A phenylalanine in a loop, with an arginine on either side of it in the sequence, marks the site on adenylyl-sulfate kinase from Acaryochloris marina where a 73-residue helical minibinder is modelled. All structures and effects described here come from computation, not from experiment.

Target sequence: MIMKSSNVVWHKSTVTRQNRQEQNGHLSTILWFTGLSGAGKSTLAHTVEDALSKMNCRTFVIDGDNIRHGLCADLGFSSEDRVENIRRIGEVAKLFTEAGIIVLSAFISPFRADRDRVRELVPEGDFIEIYCQASLEVCEERDVKGLYKKARSGEIPNFTGISSPYEPPEEPEIIVKTGEDSLEVCAQQVIEFLQERGIVQPTSA

Starting binder: MKKYTTEELVKLADREFGLEEYIEDMKDELYSIDLMELVYNIVDILQAEGVEVTDENAEALMDYLEELEEKYR

Predicted complex (target, then binder):
Amino acid sequence: MIMKSSNVVWHKSTVTRQNRQEQNGHLSTILWFTGLSGAGKSTLAHTVEDALSKMNCRTFVIDGDNIRHGLCADLGFSSEDRVENIRRIGEVAKLFTEAGIIVLSAFISPFRADRDRVRELVPEGDFIEIYCQASLEVCEERDVKGLYKKARSGEIPNFTGISSPYEPPEEPEIIVKTGEDSLEVCAQQVIEFLQERGIVQPTSA
Amino acid sequence: MKKYTTEELVKLADREFGLEEYIEDMKDELYSIDLMELVYNIVDILQAEGVEVTDENAEALMDYLEELEEKYR
């Protein structure tokens, strides 16, 4: 479906994305973390942001908790509202990239279609999908008591990763083994990817 | 479909999932807890058990979890 927004003439900015990236000393991009509940998505996102901040990068983590009181305050908890949450987060993430910011999202996004819709909002290379790969055993150690127990009994048809599909990305830019590698190693893997892509400067010796 | 007031649903969820104990155990790593993901999972589980979870109920649960995080900060 062609959106009617295609008939809107966008105003040219006198301060461009390129100007902002030059001022910042790094490029901007979306880091989209996905994986099973308990796979360490949020922990890794915050660890990566901390490391990037220490490298003088301009970053922002979009956290579901901090958007529900404003951007998404009108949305509830239905599956339709969950899709709309992801759509809005994607649009905000796009604007952060235009502002020259490295934006990180660990918001729950189990379906490829929803993640791919965000990927389509930005030019190729501006969406870096990071698959946090961890076993169900590790996820259980990090999650609320009884959550995975009930899902394993087969009585909970919509629980992501056990009774209903979590759809792993087919071609993620990065796979991090959060169940096997330390948090530091996983975060460094993401940082090194950004350095190899020229998004952030190489680390000083 | 089982129906609860917001207060009753929060108490049910806290008892069934050990929420206060979980938040207290994680107090030194609170930034690692994704409250929206936790609430989404709890809502899905309760609905599969035949509990009606309204947006008002789920919002009250979210508010309770935020209060727990503040308590153990």
């Amino acid at each position: 479906m062609i959106m009617k927004s295609s008939n809107v003439v966008w105003h040219k900015s006198t301060v461009t994305r390129q100007n902002r990236q030059e001022q910042n000393g790094h490029l901007s991009t979306i880091l989209w973390f996905t994986g099973l509940s308990g796979a360490g998505k949020s922990t890794l996102a915050h660890t990566v942001e901390d490391a990037l901040s220490k490298m003088n990068c301009r970053t922002f983590v979009i956290d579901g908790d901090n958007i529900r009181h404003g951007l998404c305050a009108d949305l509830g908890f239905s599956s339709e509202d969950r899709v709309e949450n992801i759509r809005r987060i994607g649009e905000v993430a796009k604007l952060f990239t235009e502002a020259g910011i490295i934006v990180l999202s660990a918001f729950i996004s189990p379906f490829r279609a929803d993640r791919d819709r965000v990927r389509e909002l930005v030019p190729e290379g501006d969406f870096i999908e990071i698959y946090c790969q961890a076993s169900l055993e590790v996820c259980e150690e990090r999650d609320v008591k009884g959550l995975y127990k009930k899902a394993r009994s087969g009585e909970i048809p919509n629980f992501t990763g056990i009774s209903s599909p979590y759809e792993p990305p087919e071609e993620p830019e990065i796979i991090v083994k959060t169940g096997e590698d330390s948090l530091e190693v996983c975060a460094q893997q993401v940082i090194e990817f950004l350095q190899e892509r020229g998004i952030v400067q190489p680390t000083s010796a | 479909m089982k129906k609860y007031t917001t207060e009753e649903l929060v108490k049910l969820a806290d008892r069934e999932f050990g929420l206060e104990e979980y938040i207290e155990d994680m107090k030194d790593e609170l930034y690692s807890i994704d409250l929206m993901e936790l609430v989404y999972n709890i809502v899905d589980i309760l609905q599969a058990e035949g509990v009606e979870v309204t947006d008002e109920n789920a919002e009250a649960l979210m508010d309770y979890l935020e209060e727990l995080e503040e308590k153990y900060r």

That phenylalanine is target Phe77, and the arginines are Arg68 and Arg82. Binder helices 3 and 4 gather around them, while helices 1 to 3 reach a second target patch at Val144, Leu147 and Lys150. Each variant is made from, and compared with, the best design so far, called the baseline.

The first variant pairs Val43Ile with Met62Phe, and predicted binding improves. In helix 3, Val43 only grazes target Arg82, whereas the larger isoleucine rests against target Phe77. In helix 4, Phe62 covers target Asp65 and Arg68 as methionine did. The backbone of binder Leu35 gains a hydrogen bond to Asp65, though binder Asp63 and Glu66 lose their salt bridges to Arg68. Better packing may outweigh that loss. Both replacements enter the baseline.

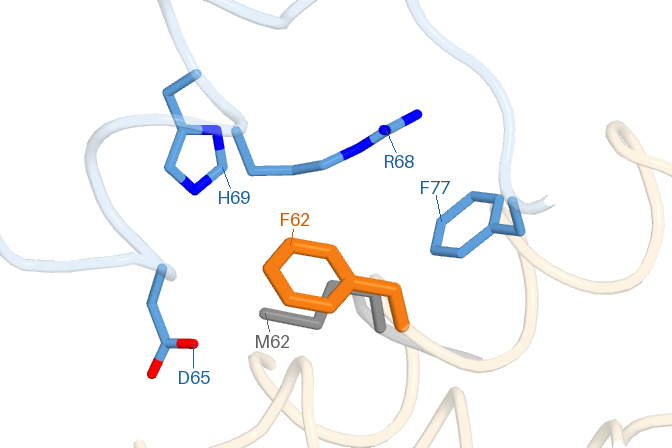
Met62Phe, with the old side chain in gray, the new one in orange, and target Asp65, Arg68, His69 and Phe77 in blue. Here and below, any dashes link polar atoms that lie close in one sampled model; the text counts only contacts that most of the models share.

With Ala13Val and Leu38Ile, the binder is expected to bind less readily. Position 13 in helix 1 has no lasting target contact either way, while position 38 in helix 3 largely lets go of target Val144. The binder shifts, and its Glu16 loses a salt bridge to target Lys150. Neither replacement can be blamed alone, and both are dropped.

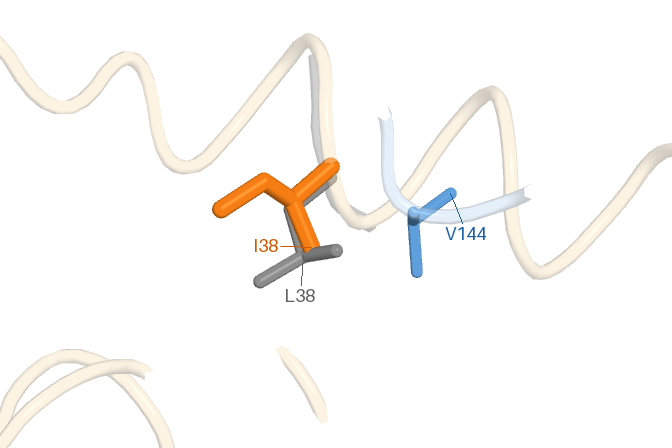
Leu38Ile beside target Val144.

What Tyr40Asp and Asp44Tyr produce is far weaker predicted binding. In helix 3, Tyr40 nestles among target Phe77, Arg82, Phe107 and Ile108, while Asp44 pairs with Arg82. After the swap, Asp40 takes over the salt bridge but leaves both phenylalanines, and Tyr44 meets target Ser163 in a displaced complex. A small charged group probably cannot stand in for a ring in this largely nonpolar pocket.

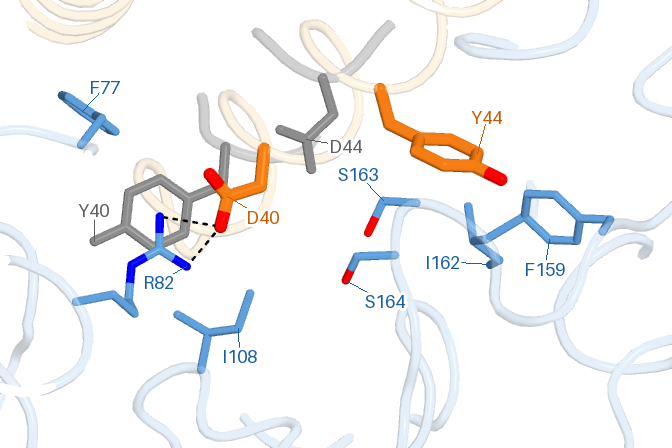
Tyr40Asp and Asp44Tyr, with target Phe77, Arg82, Ile108 and Ser163.

The variant carrying Glu16Gln and Glu37Tyr is modelled to bind far less tightly than the baseline. Two salt bridges disappear, from binder Glu16 to target Lys150 and from binder Glu37, in helix 3, to target Lys41. Tyr37 still touches target Ser37 and Ile108 and adds a hydrogen bond to the Ser37 backbone, but the binder moves. Neutral side chains seem poor partners for these lysines.

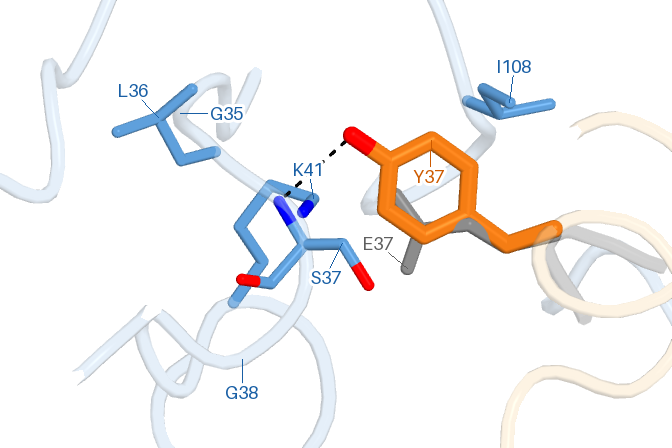
Glu37Tyr among target Leu36, Ser37, Lys41 and Ile108.

Following Ile42Thr and Glu69Lys, the complex shows slightly improved predicted binding. Binder position 42, in helix 3, only brushes target Leu147 before and after. In helix 4, Glu69 sits near the similarly negative target Asp65. Lysine hardly touches that aspartate, so relief of repulsion is a likelier explanation than a new bond. Both replacements are carried forward.

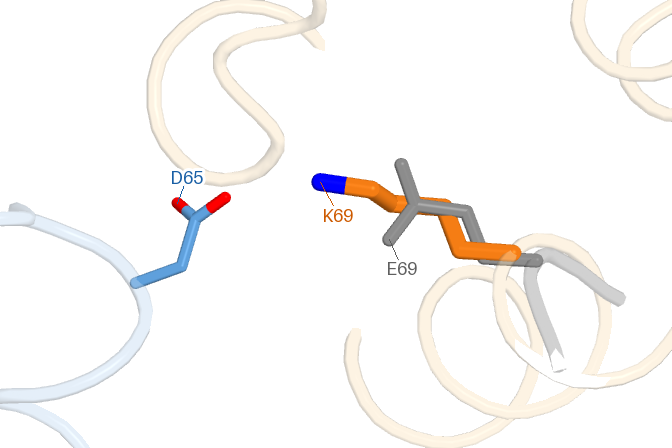
Glu69Lys near target Asp65.

For Tyr22Phe with Ser32Trp, computed binding roughly holds. In helix 2, either ring lies against target Asp143 and Val144, suggesting that the hydroxyl is dispensable. Loop position 32 leaves target Thr43, and the tryptophan reaches target Gly64, Asp65, Ile67 and Arg68, hydrogen bonding to Asp65. Binder Leu35 loses its own hold on Asp65, so gains and losses may cancel. The baseline stays.

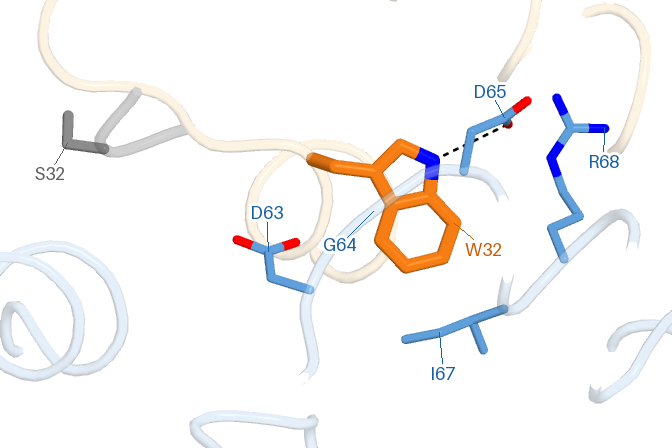
Ser32Trp, with the old binder laid onto the new pose, beside target Gly64, Asp65, Ile67 and Arg68.

Given Ile45Val and Asp55Asn, the binder is predicted to bind less readily. Val45 in helix 3 keeps the contacts with target Leu147, Ile156 and Phe159 and adds Lys150. Asn55 in helix 4 preserves a hydrogen bond to the target Phe77 backbone and removes a negative charge near target Asp81, but loses contact with target Gly76. These mixed changes do not clearly explain the decline.

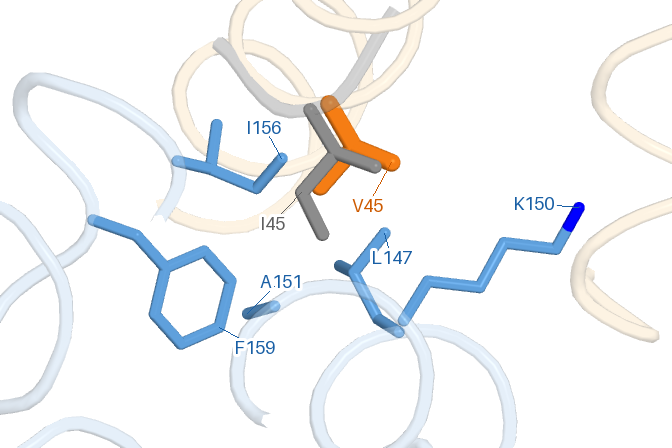
Ile45Val among target Leu147, Lys150, Ile156 and Phe159.

Asp34Asn and Glu37Met together produce far weaker modelled binding. Loop residue 34 sheds its repulsion with target Asp65 and, as the binder repositions, meets target Ile67, Asn85 and Phe107. Met37 gives up target Ser37, Ile108 and the Lys41 salt bridge for target Ile86. This second large loss involving binder Glu37 suggests that its charge matters, although neither variant isolates it.

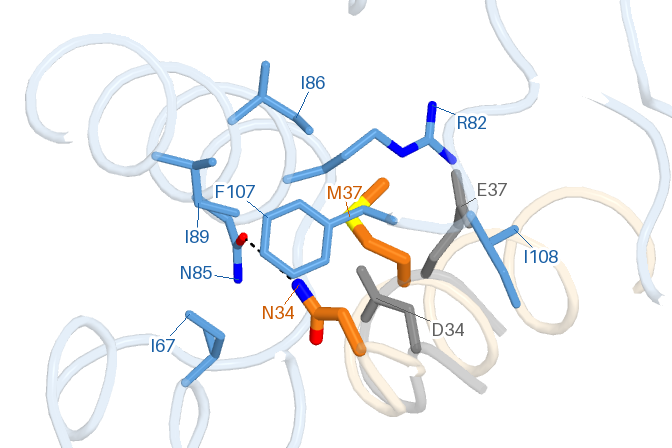
Asp34Asn and Glu37Met, with the old binder laid onto the new pose, near target Ile67, Asn85, Ile86 and Phe107.

The variant with Asn41Leu and Glu59Asp is expected to bind less tightly than the baseline. Binder Asn41, in helix 3, hydrogen bonds to target Ser37 and touches Phe159. Leucine cannot make that bond and meets target Val144 in a shifted complex. In helix 4, Asp59 retains the salt bridge to target Arg68, so position 41 is the more visible change, though not a proven cause.

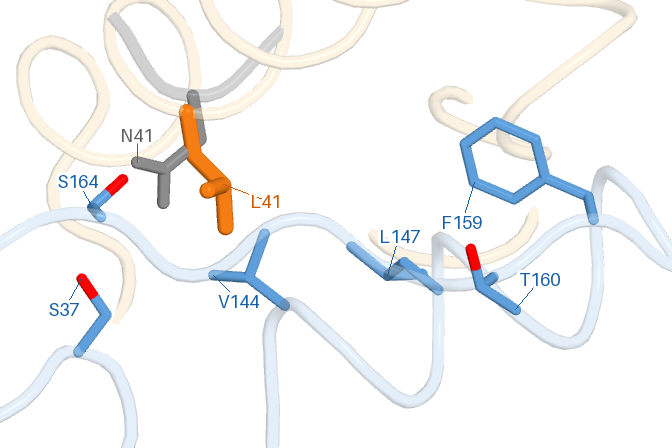
Asn41Leu, with target Ser37, Val144, Leu147 and Phe159.

Following Tyr31Glu and Ile45Leu, predicted binding is impaired. The binder's loop tyrosine lies on target Thr43 and His46, its backbone bonded to target Ser42, whereas glutamate finds no stable partner. Leu45 trades target Leu147, Ile156 and Phe159 for Lys145 as the binder moves. The lost ring, the altered branching or both could be responsible.

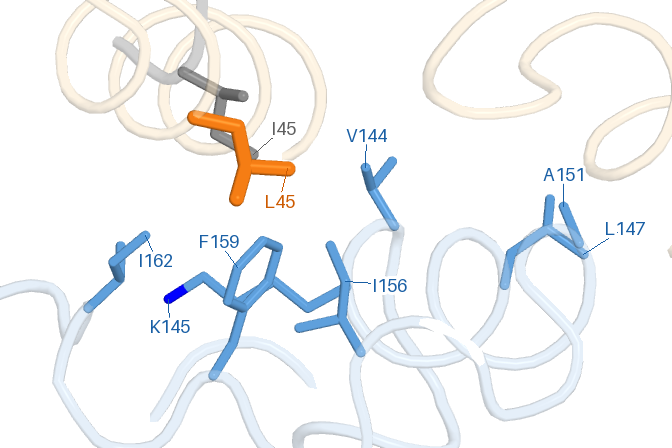
Ile45Leu near target Lys145, Leu147, Ile156 and Phe159.

Next come Glu49Tyr and Phe62Gln, and computed binding worsens. Position 49 in helix 3 exchanges a salt bridge with target Lys150 for packing and backbone hydrogen bonds around target Pro157 and Phe159. Gln62 hydrogen bonds to target Arg68 but no longer covers Asp65. The binder shifts, and its Glu16 and Phe17 also lose Lys150, so the new bonds apparently fail to repay what is lost.

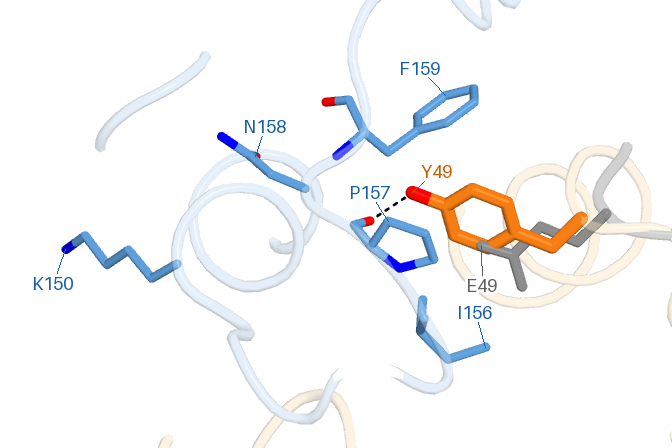
Glu49Tyr, with target Lys150, Ile156, Pro157 and Phe159.

With Leu38Ile and Asp63Glu, the binder is predicted to bind more readily. Here Ile38 stays against target Val144, while position 63 in helix 4 has no persistent contact as either acid. Elsewhere, binder Met36 gains contact with target Asp65, and binder Glu59 with target Phe77, so the benefit may be indirect. The earlier setback with Leu38Ile may therefore reflect Ala13Val or the different background. This pair joins the baseline.

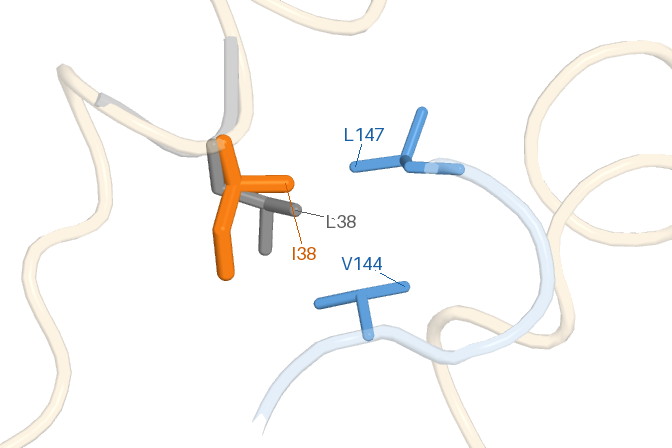
Leu38Ile beside target Val144 and Leu147.

What Ser32Ala and Met36Leu produce is far weaker predicted binding. Ala32 still touches target Thr43. Leu36, in helix 3, keeps target Arg68, Phe77 and Phe107 and its backbone hydrogen bond to Asp65, losing only its packing against that aspartate. Yet the binder shifts, and helix 1 loses contacts with target Gly146, Leu147 and Lys150. Perhaps branched leucine fits less well than flexible methionine, but the local changes explain little of so large a loss.

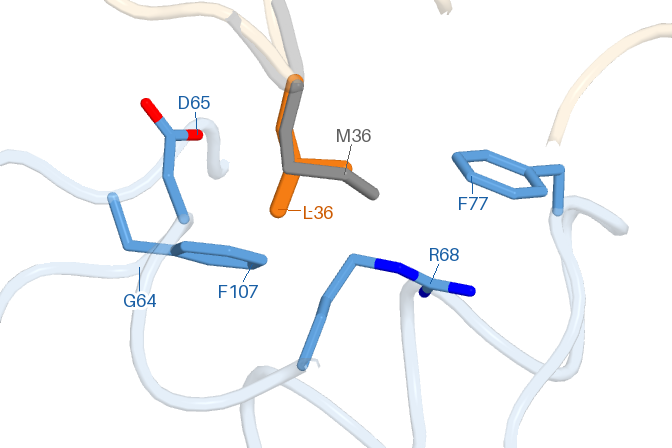
Met36Leu among target Asp65, Arg68, Phe77 and Phe107.

The variant bearing Tyr22Val and Asn41Ser is modelled to bind far less tightly than the baseline. Without its ring, binder position 22 moves from target Asp143 and Val144 to Lys145, Gly146 and Lys150, and binder Glu16 loses its salt bridge. Binder position 41 makes only glancing contacts in both this baseline and the variant. Since phenylalanine was tolerated at 22, the missing ring is a plausible cause.

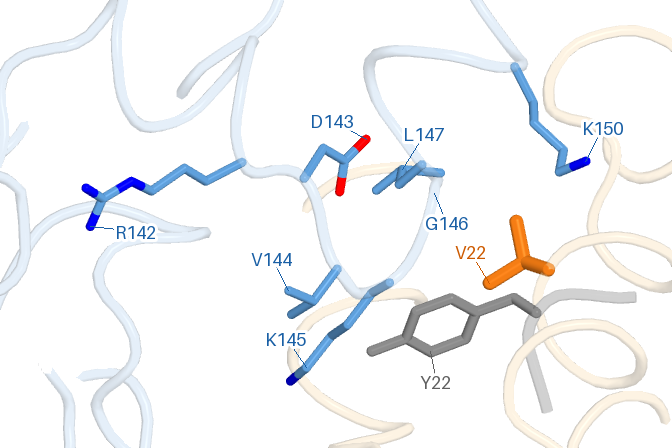
Tyr22Val, with target Asp143, Val144, Lys145, Gly146 and Lys150.

Following Ser32Gly and Thr42Ser, predicted binding is essentially unchanged. Gly32 loosens the contact with target Thr43, which binder Tyr31 picks up, and binder Ser42 skims target Leu147 as threonine did. Neither side chain seems to bear much load, and the baseline is retained.

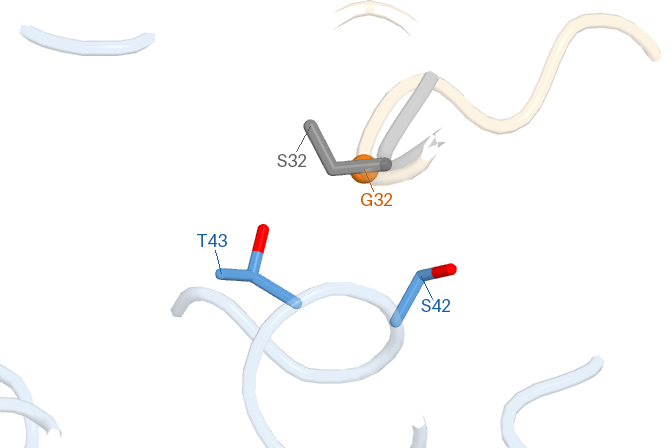
Ser32Gly near target Ser42 and Thr43.

For Glu59Ser with Phe62Met, computed binding worsens. Ser59 offers target Arg68 a hydrogen bond in place of a salt bridge and no longer reaches target Phe77. Met62, the starting residue, touches target Asp65 and Arg68 as the ring did. Losing the charge, the broad aromatic face or both probably loosens helix 4.

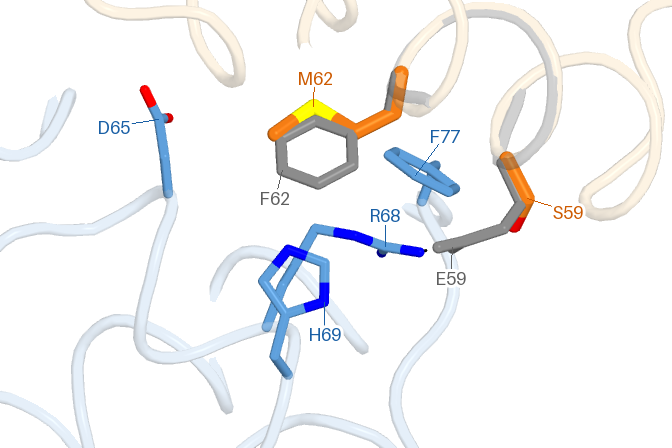
Phe62Met and Glu59Ser, with target Asp65, Arg68, His69 and Phe77.

The best design overall carries Leu38Ile, Ile42Thr, Val43Ile, Met62Phe, Asp63Glu and Glu69Lys. It is predicted to bind far better than the start, and its interface is modelled with confidence.

Final binder: MKKYTTEELVKLADREFGLEEYIEDMKDELYSIDLMEIVYNTIDILQAEGVEVTDENAEALFEYLEELKEKYR

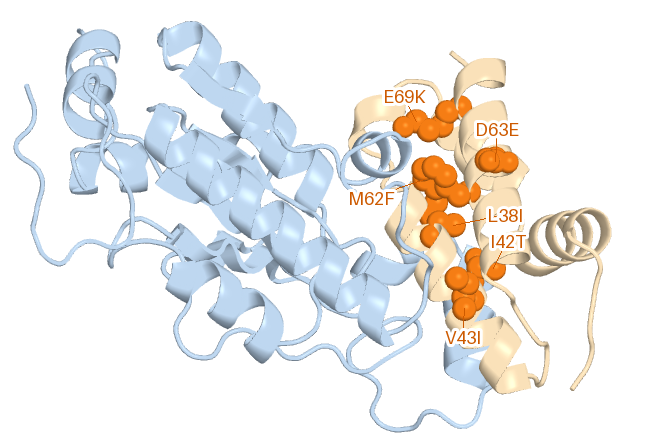
The whole final complex, with the target in pale blue, the binder in pale orange and side chains that differ from the start as orange spheres.

The predictions favor a binder that surrounds target Phe77 with largely nonpolar side chains: methionine at 36, valine at 39, tyrosine at 40 and isoleucine at 43. Around this core they favor acids facing the target's positive charges, with binder Glu37 at Lys41, Asp44 at Arg82, Glu59 at Arg68, and Glu16 and Glu49 at Lys150. Rings appear to suit binder positions 22, 31 and 62, isoleucine 38 and 45, and asparagine 41, while 32 and 42 allow more freedom. Because replacements come in pairs, each preference is an inference.

The models argue against removing those acids or rings, placing leucine at binder position 36 and, more weakly, leaving an acid at 69 beside target Asp65. They also disfavor buying new contacts by moving the binder, since every variant that breaks the salt bridge from binder Glu16 to target Lys150 is predicted to bind less well.